# Antibody variants against nucleoside 2-deoxyribosyltransferase

Target, nucleoside 2-deoxyribosyltransferase: MKFYIAARFDKRDEVKELHKVLIETGHEIVGDWTGHQPIKPYDKNQDMAKEYSVDDINSAKDADVFIILSDEAGTGMYVELGAAIASNLLIGKPKIYAVGEHNSRSMFYFHPSVERFSSVEDVLSVI

Starting antibody Fv, with each chain numbered sequentially: VH: QVQLQESGPGLVKPSETLSLTCTVSGFTGKYPLNHWVRQAPGKGLEWLGVILNTGPTKYNTPFTSRLTISVDTSKNQFSLKLSSVTAADTAVYYCARFGVDEGTHWGQGTLVTVSS VL: EIVLTQSPDFQSVTPKEKVTITCRASQSVSKFLHWYQQKPDQSPKLLIKHATELQSGIPSRFSGSGSGTDFTLTINSLEAEDAATYYCQQNYNGQYTFGQGTKLEIK

All structures and binding effects described here were computed, and none was tested in an experiment.

## 1. Heavy L52E

Heavy L52E was predicted to diminish binding. In the starting parent sequence, this CDR-H2 leucine rested against target L124, whereas the candidate could not be placed reliably on the target. Glutamate probably suited this hydrophobic contact poorly, especially with acidic target E121 nearby.

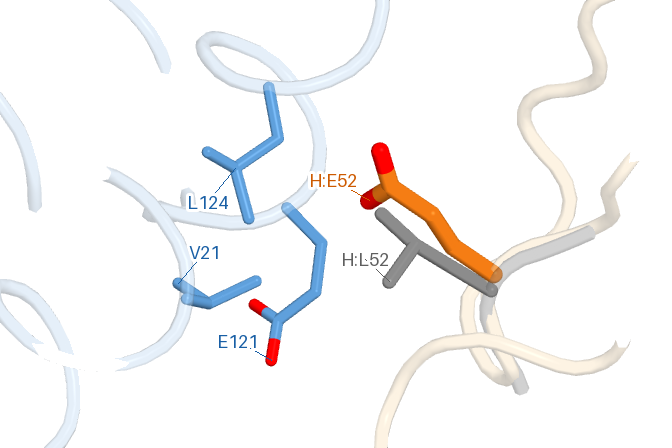
Heavy L52E overlaid on the parent complex, with the old side chain gray, the new one orange, and target V21, E121 and L124 blue. In every panel, a dashed line is a polar contact in that particular model; some don't hold up in repeat predictions, and the text doesn't count them.

## 2. Light Y92K

Light Y92K scored below the parent sequence. The CDR-L3 tyrosine had only grazed target T25 and G26, yet lysine left the binding mode uncertain. Such slight contacts did not explain the loss.

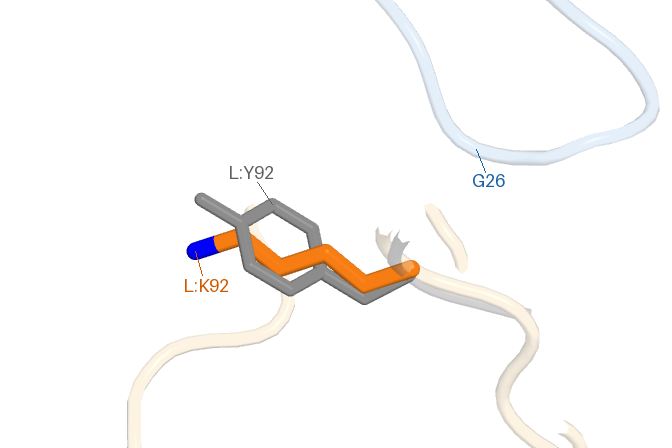
Light Y92K with target G26.

## 3. Light F32N + N93Y

Light F32N + N93Y was predicted to bind more weakly. Light F32 had lain across target G26, H27 and E28, while light N93 had hydrogen-bonded to target H27 and the backbones of M1 and G26. No dependable complex emerged. Lost aromatic packing, crowding by tyrosine, or both could have been responsible.

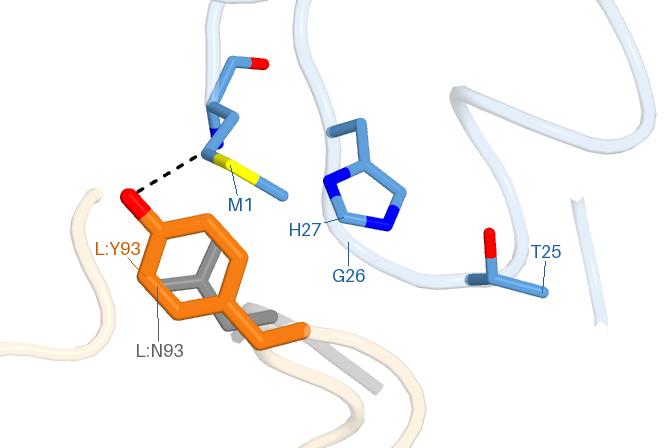
Light N93Y with target M1, T25, G26 and H27.

## 4. Light K49N + N91S

Light K49N + N91S gave a predicted loss. Both original residues had held target E24: the framework lysine through a salt bridge, the CDR-L3 asparagine through a hydrogen bond to its backbone. The candidate's placement was uncertain, perhaps because removing the charge and shortening the donor loosened that grip.

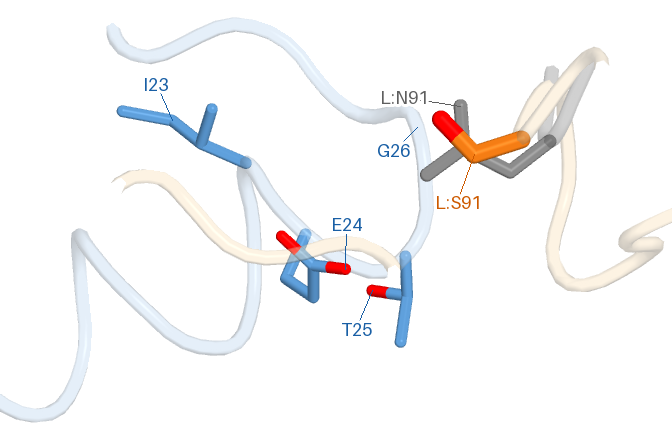
Light N91S overlaid on the parent complex, beside target I23 through G26.

## 5. Heavy T57L

Heavy T57L was predicted to boost binding greatly and entered the parent sequence. Threonine had made no consistent target contact, but leucine reached from CDR-H2 to target L124 and S125, while heavy P56 lost its contact with S125. The longer nonpolar side chain probably covered this helical surface better.

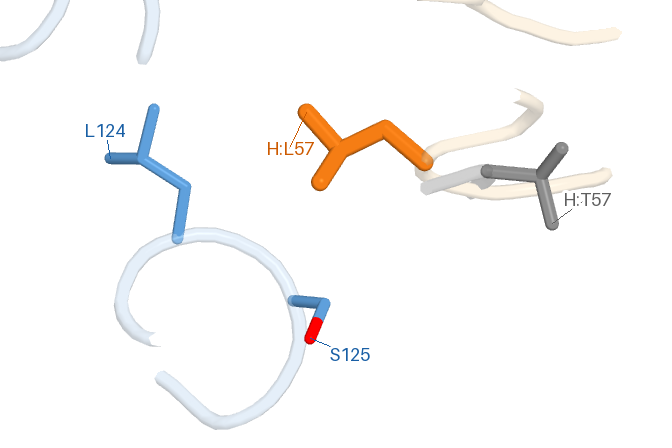
Heavy T57L with target L124 and S125.

## 6. Heavy G55V

Heavy G55V scored above the parent sequence and was kept. Where glycine had lacked a stable contact, valine sat against target E121. Hydrogen bonds appeared from heavy N53 to target E121 and from heavy Y31 to target E14. Heavy L52 switched from target L124 to V21, and heavy K30 and Y31 lost packing against target E17 and V120, respectively. The gain may therefore have reflected a broader resettling of the loops.

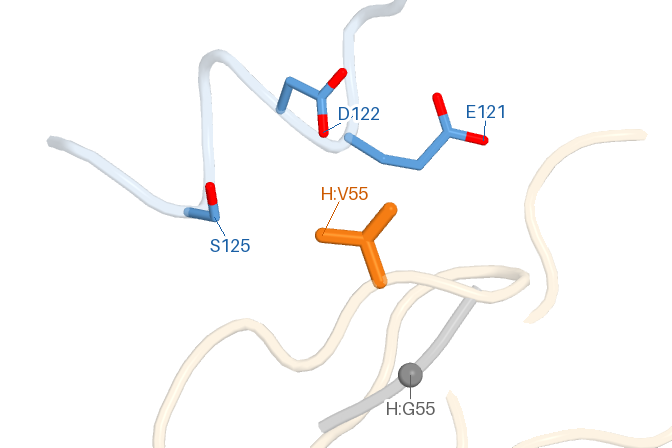
Heavy G55V with target E121, D122 and S125.

## 7. Light Y96T

Light Y96T left predicted binding about the same and was not adopted. Tyrosine had hydrogen-bonded to the backbone of target E24, whereas the shorter threonine made no lasting contact. That bond appeared dispensable.

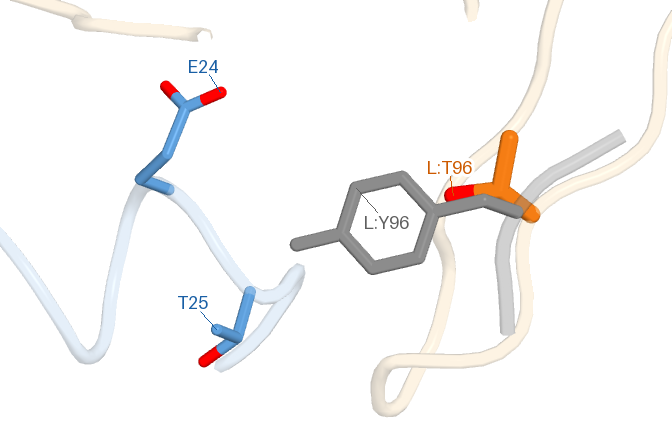
Light Y96T with target E24 and T25.

## 8. Light N93T

Light N93T scored about level with the parent sequence, which was retained. Asparagine had bonded to the backbones of target M1 and G26 and leaned on H27, while threonine merely brushed target T25. A new backbone hydrogen bond between heavy Y31 and target E17 may have compensated, or the lost contacts may have contributed little.

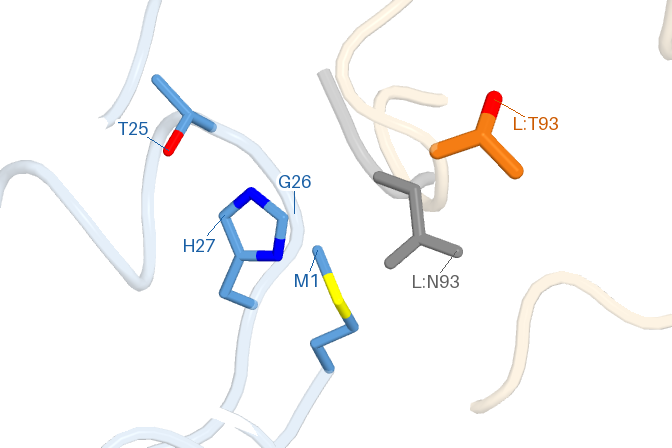
Light N93T with target M1, T25, G26 and H27.

## 9. Heavy F98L + G99T

Heavy F98L + G99T made little predicted difference and was set aside. Both original CDR-H3 residues had lightly touched target E24. Leucine lost that contact, threonine pressed more closely against E24, and the salt bridge from light K49 disappeared. These effects may have offset one another.

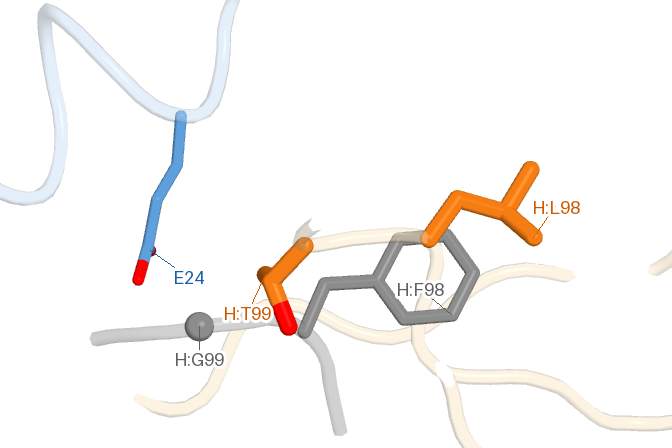
Heavy F98L + G99T with target E24.

## 10. Heavy L57Y + V100W

Heavy L57Y + V100W was predicted to diminish binding. Tyrosine kept leucine's contact with target L124 but traded S125 for T25, and heavy L52 regained target L124. Valine had skimmed target K20, V21 and E24, and tryptophan likewise only skimmed I23 and E24. The larger rings apparently offered no better fit, although neither change was tried alone.

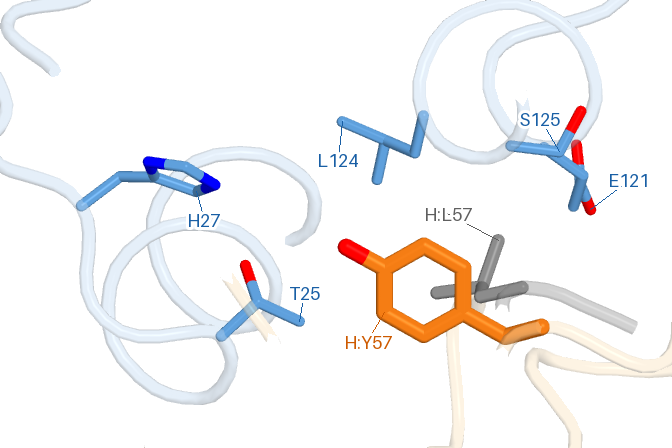
Heavy L57Y with target T25, H27, E121, L124 and S125.

## 11. Heavy L33D + light N91F

Heavy L33D + light N91F produced a large predicted loss. Heavy L33 had nestled against target E24 and T25, and light N91 had bonded to the backbone of that glutamate. The candidate had no trustworthy bound arrangement. Aspartate could have repelled target E24, while phenylalanine added bulk and lacked a side-chain hydrogen-bond donor.

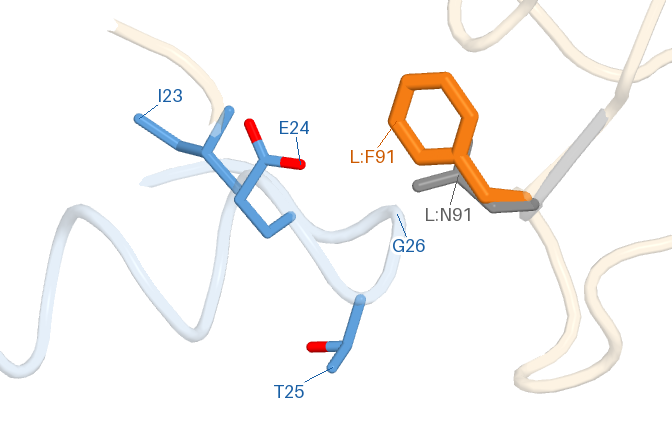
Light N91F overlaid on the parent complex, beside target I23 through G26.

## 12. Heavy K30R + light G94N

Heavy K30R + light G94N was predicted to bind more tightly, and both changes were carried forward. In CDR-H1, arginine preserved lysine's packing and salt bridge with target E14, plus the backbone hydrogen bond to target E17. Light N94 kept glycine's backbone bond with target T25 and added packing there, while light Y96 lost its bond to target E24. Either arginine's broader charged group or asparagine's added contact might have helped.

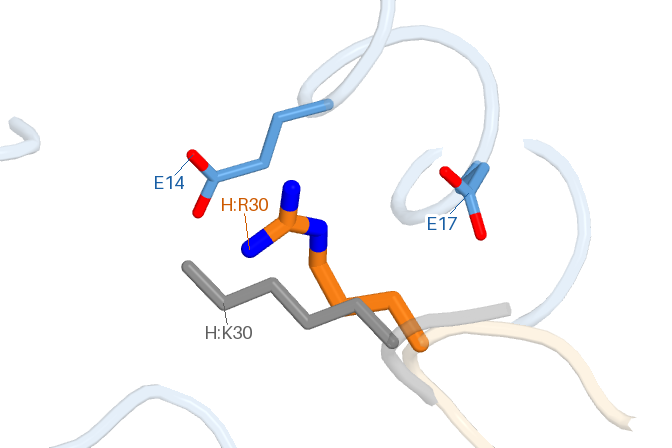
Heavy K30R with target E14 and E17.

## 13. Light Q95L

Light Q95L scored below the parent sequence. Neither residue consistently touched the target, and light Y96 even recovered its bond to the target E24 backbone. The contacts left this loss unexplained, though an effect on CDR-L3 shape was possible.

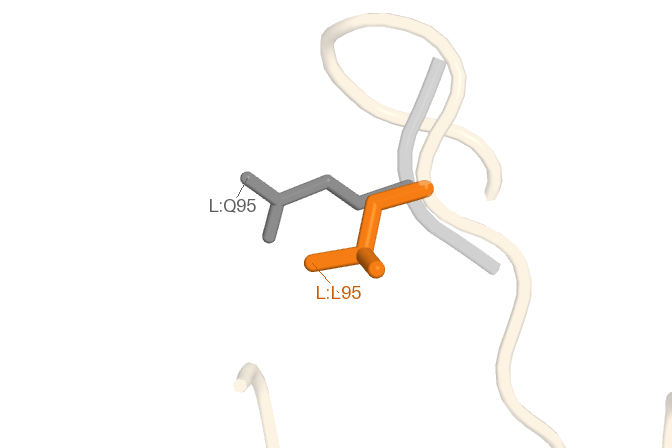
Light Q95L, with no target residue near enough to show.

## 14. Heavy L57E

With heavy L57E, the antibody was predicted to bind more weakly. Glutamate retained leucine's contacts with target L124 and S125, reached E121, and hydrogen-bonded to the S125 backbone. The cost of partly burying a negative charge near target E121 probably outweighed these additions.

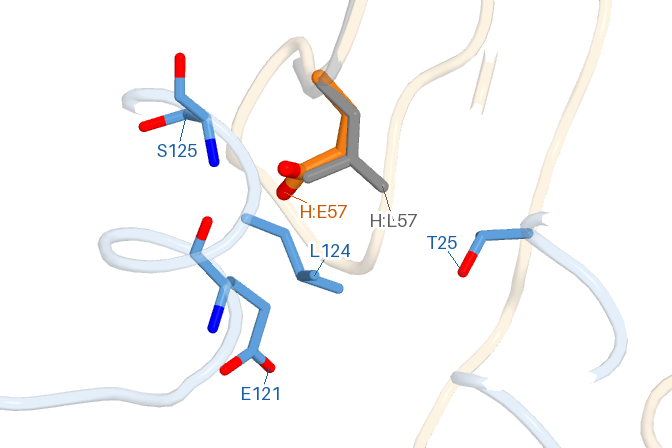
Heavy L57E with target T25, E121, L124 and S125.

## 15. Heavy L57K + light N93Y

Heavy L57K + light N93Y scored far below the parent sequence. Leucine had covered target L124 and S125, and asparagine had engaged target M1, G26 and H27, but the candidate's contacts could not be assigned reliably. Lysine may have been too polar for its patch. Because threonine was tolerated at light 93, any harm from tyrosine more likely came from bulk than from lost hydrogen bonds.

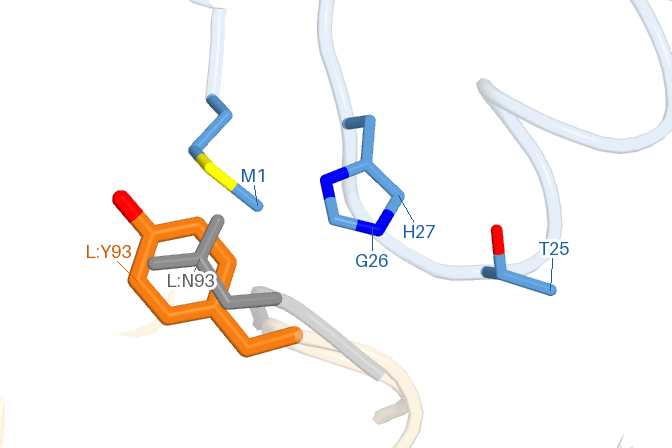
Light N93Y with target M1, T25, G26 and H27.

## 16. Heavy Y31R + L52D

Heavy Y31R + L52D was predicted to diminish binding sharply. Tyrosine had spanned target E17, L18, V21 and E121, with leucine sharing the last two. No convincing complex was obtained. Charged replacements probably matched the nonpolar surface around target L18 and V21 poorly, though their separate effects were unresolved.

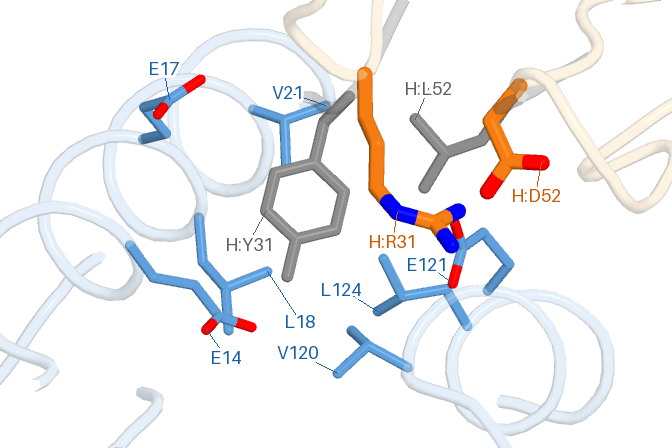
Heavy Y31R + L52D overlaid on the parent complex, with target residues including E17, L18, V21 and E121.

## 17. Heavy V55L

Heavy V55L brought a predicted loss. Valine had contacted only target E121, whereas leucine also reached D122 and S125, and heavy V100 gained packing against target E24. The longer side chain may have shielded acidic groups from water without offering them a polar partner.

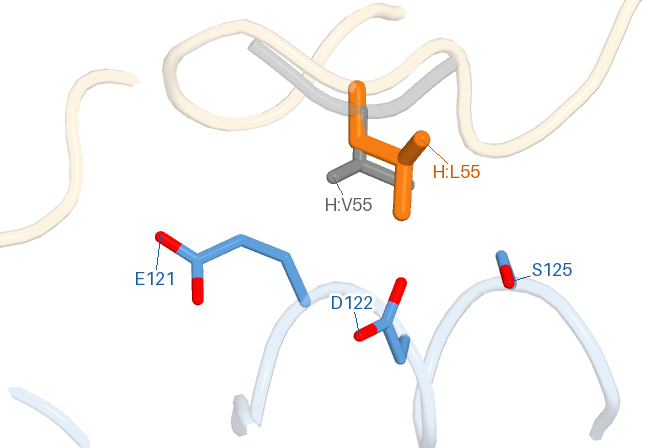
Heavy V55L with target E121, D122 and S125.

## The final design and what the predictions favor

The best design was candidate 12, carrying heavy K30R + G55V + T57L and light G94N. It scored far above the start, and its interface was modeled with confidence.

Final sequence: VH: QVQLQESGPGLVKPSETLSLTCTVSGFTGRYPLNHWVRQAPGKGLEWLGVILNTVPLKYNTPFTSRLTISVDTSKNQFSLKLSSVTAADTAVYYCARFGVDEGTHWGQGTLVTVSS VL: EIVLTQSPDFQSVTPKEKVTITCRASQSVSKFLHWYQQKPDQSPKLLIKHATELQSGIPSRFSGSGSGTDFTLTINSLEAEDAATYYCQQNYNNQYTFGQGTKLEIK

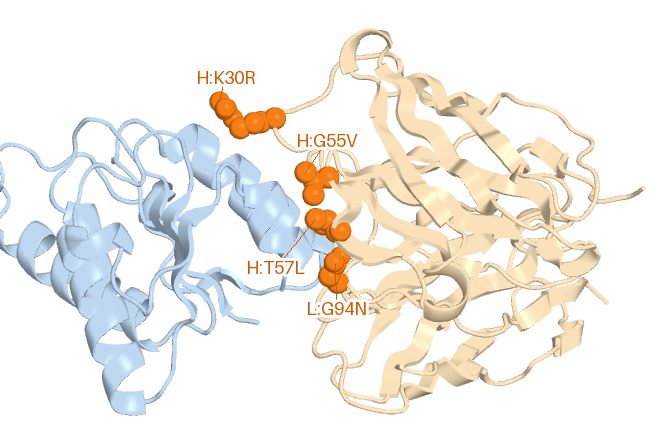
The final complex, with the target pale blue, the antibody pale orange, and the side chains changed from the start as orange spheres.

The predictions favor moderately sized nonpolar residues in CDR-H2: leucine at heavy 57 against target L124 and S125, valine at heavy 55 against target E121, and leucine at heavy 52 against target V21 and E121. Aromatic heavy Y31 and aliphatic heavy L33 cover the surface around target V21.

The favored design also pairs opposite charges: heavy R30 with target E14, light K49 with target E24, and heavy D101 with target K20. Along target E24 through E28, it uses aromatic light F32 and compact, polar light N91 and N94, although none of these roles was tested alone. Light 93 and 96 each tolerated threonine.

The predictions argue against acidic residues at heavy 52 or 57 and against leucine at heavy 55 or light 95. Paired changes also suggest avoiding charge at heavy 31 or 33, lysine at heavy 57, and large rings at heavy 57 or 100 and light 91 or 93.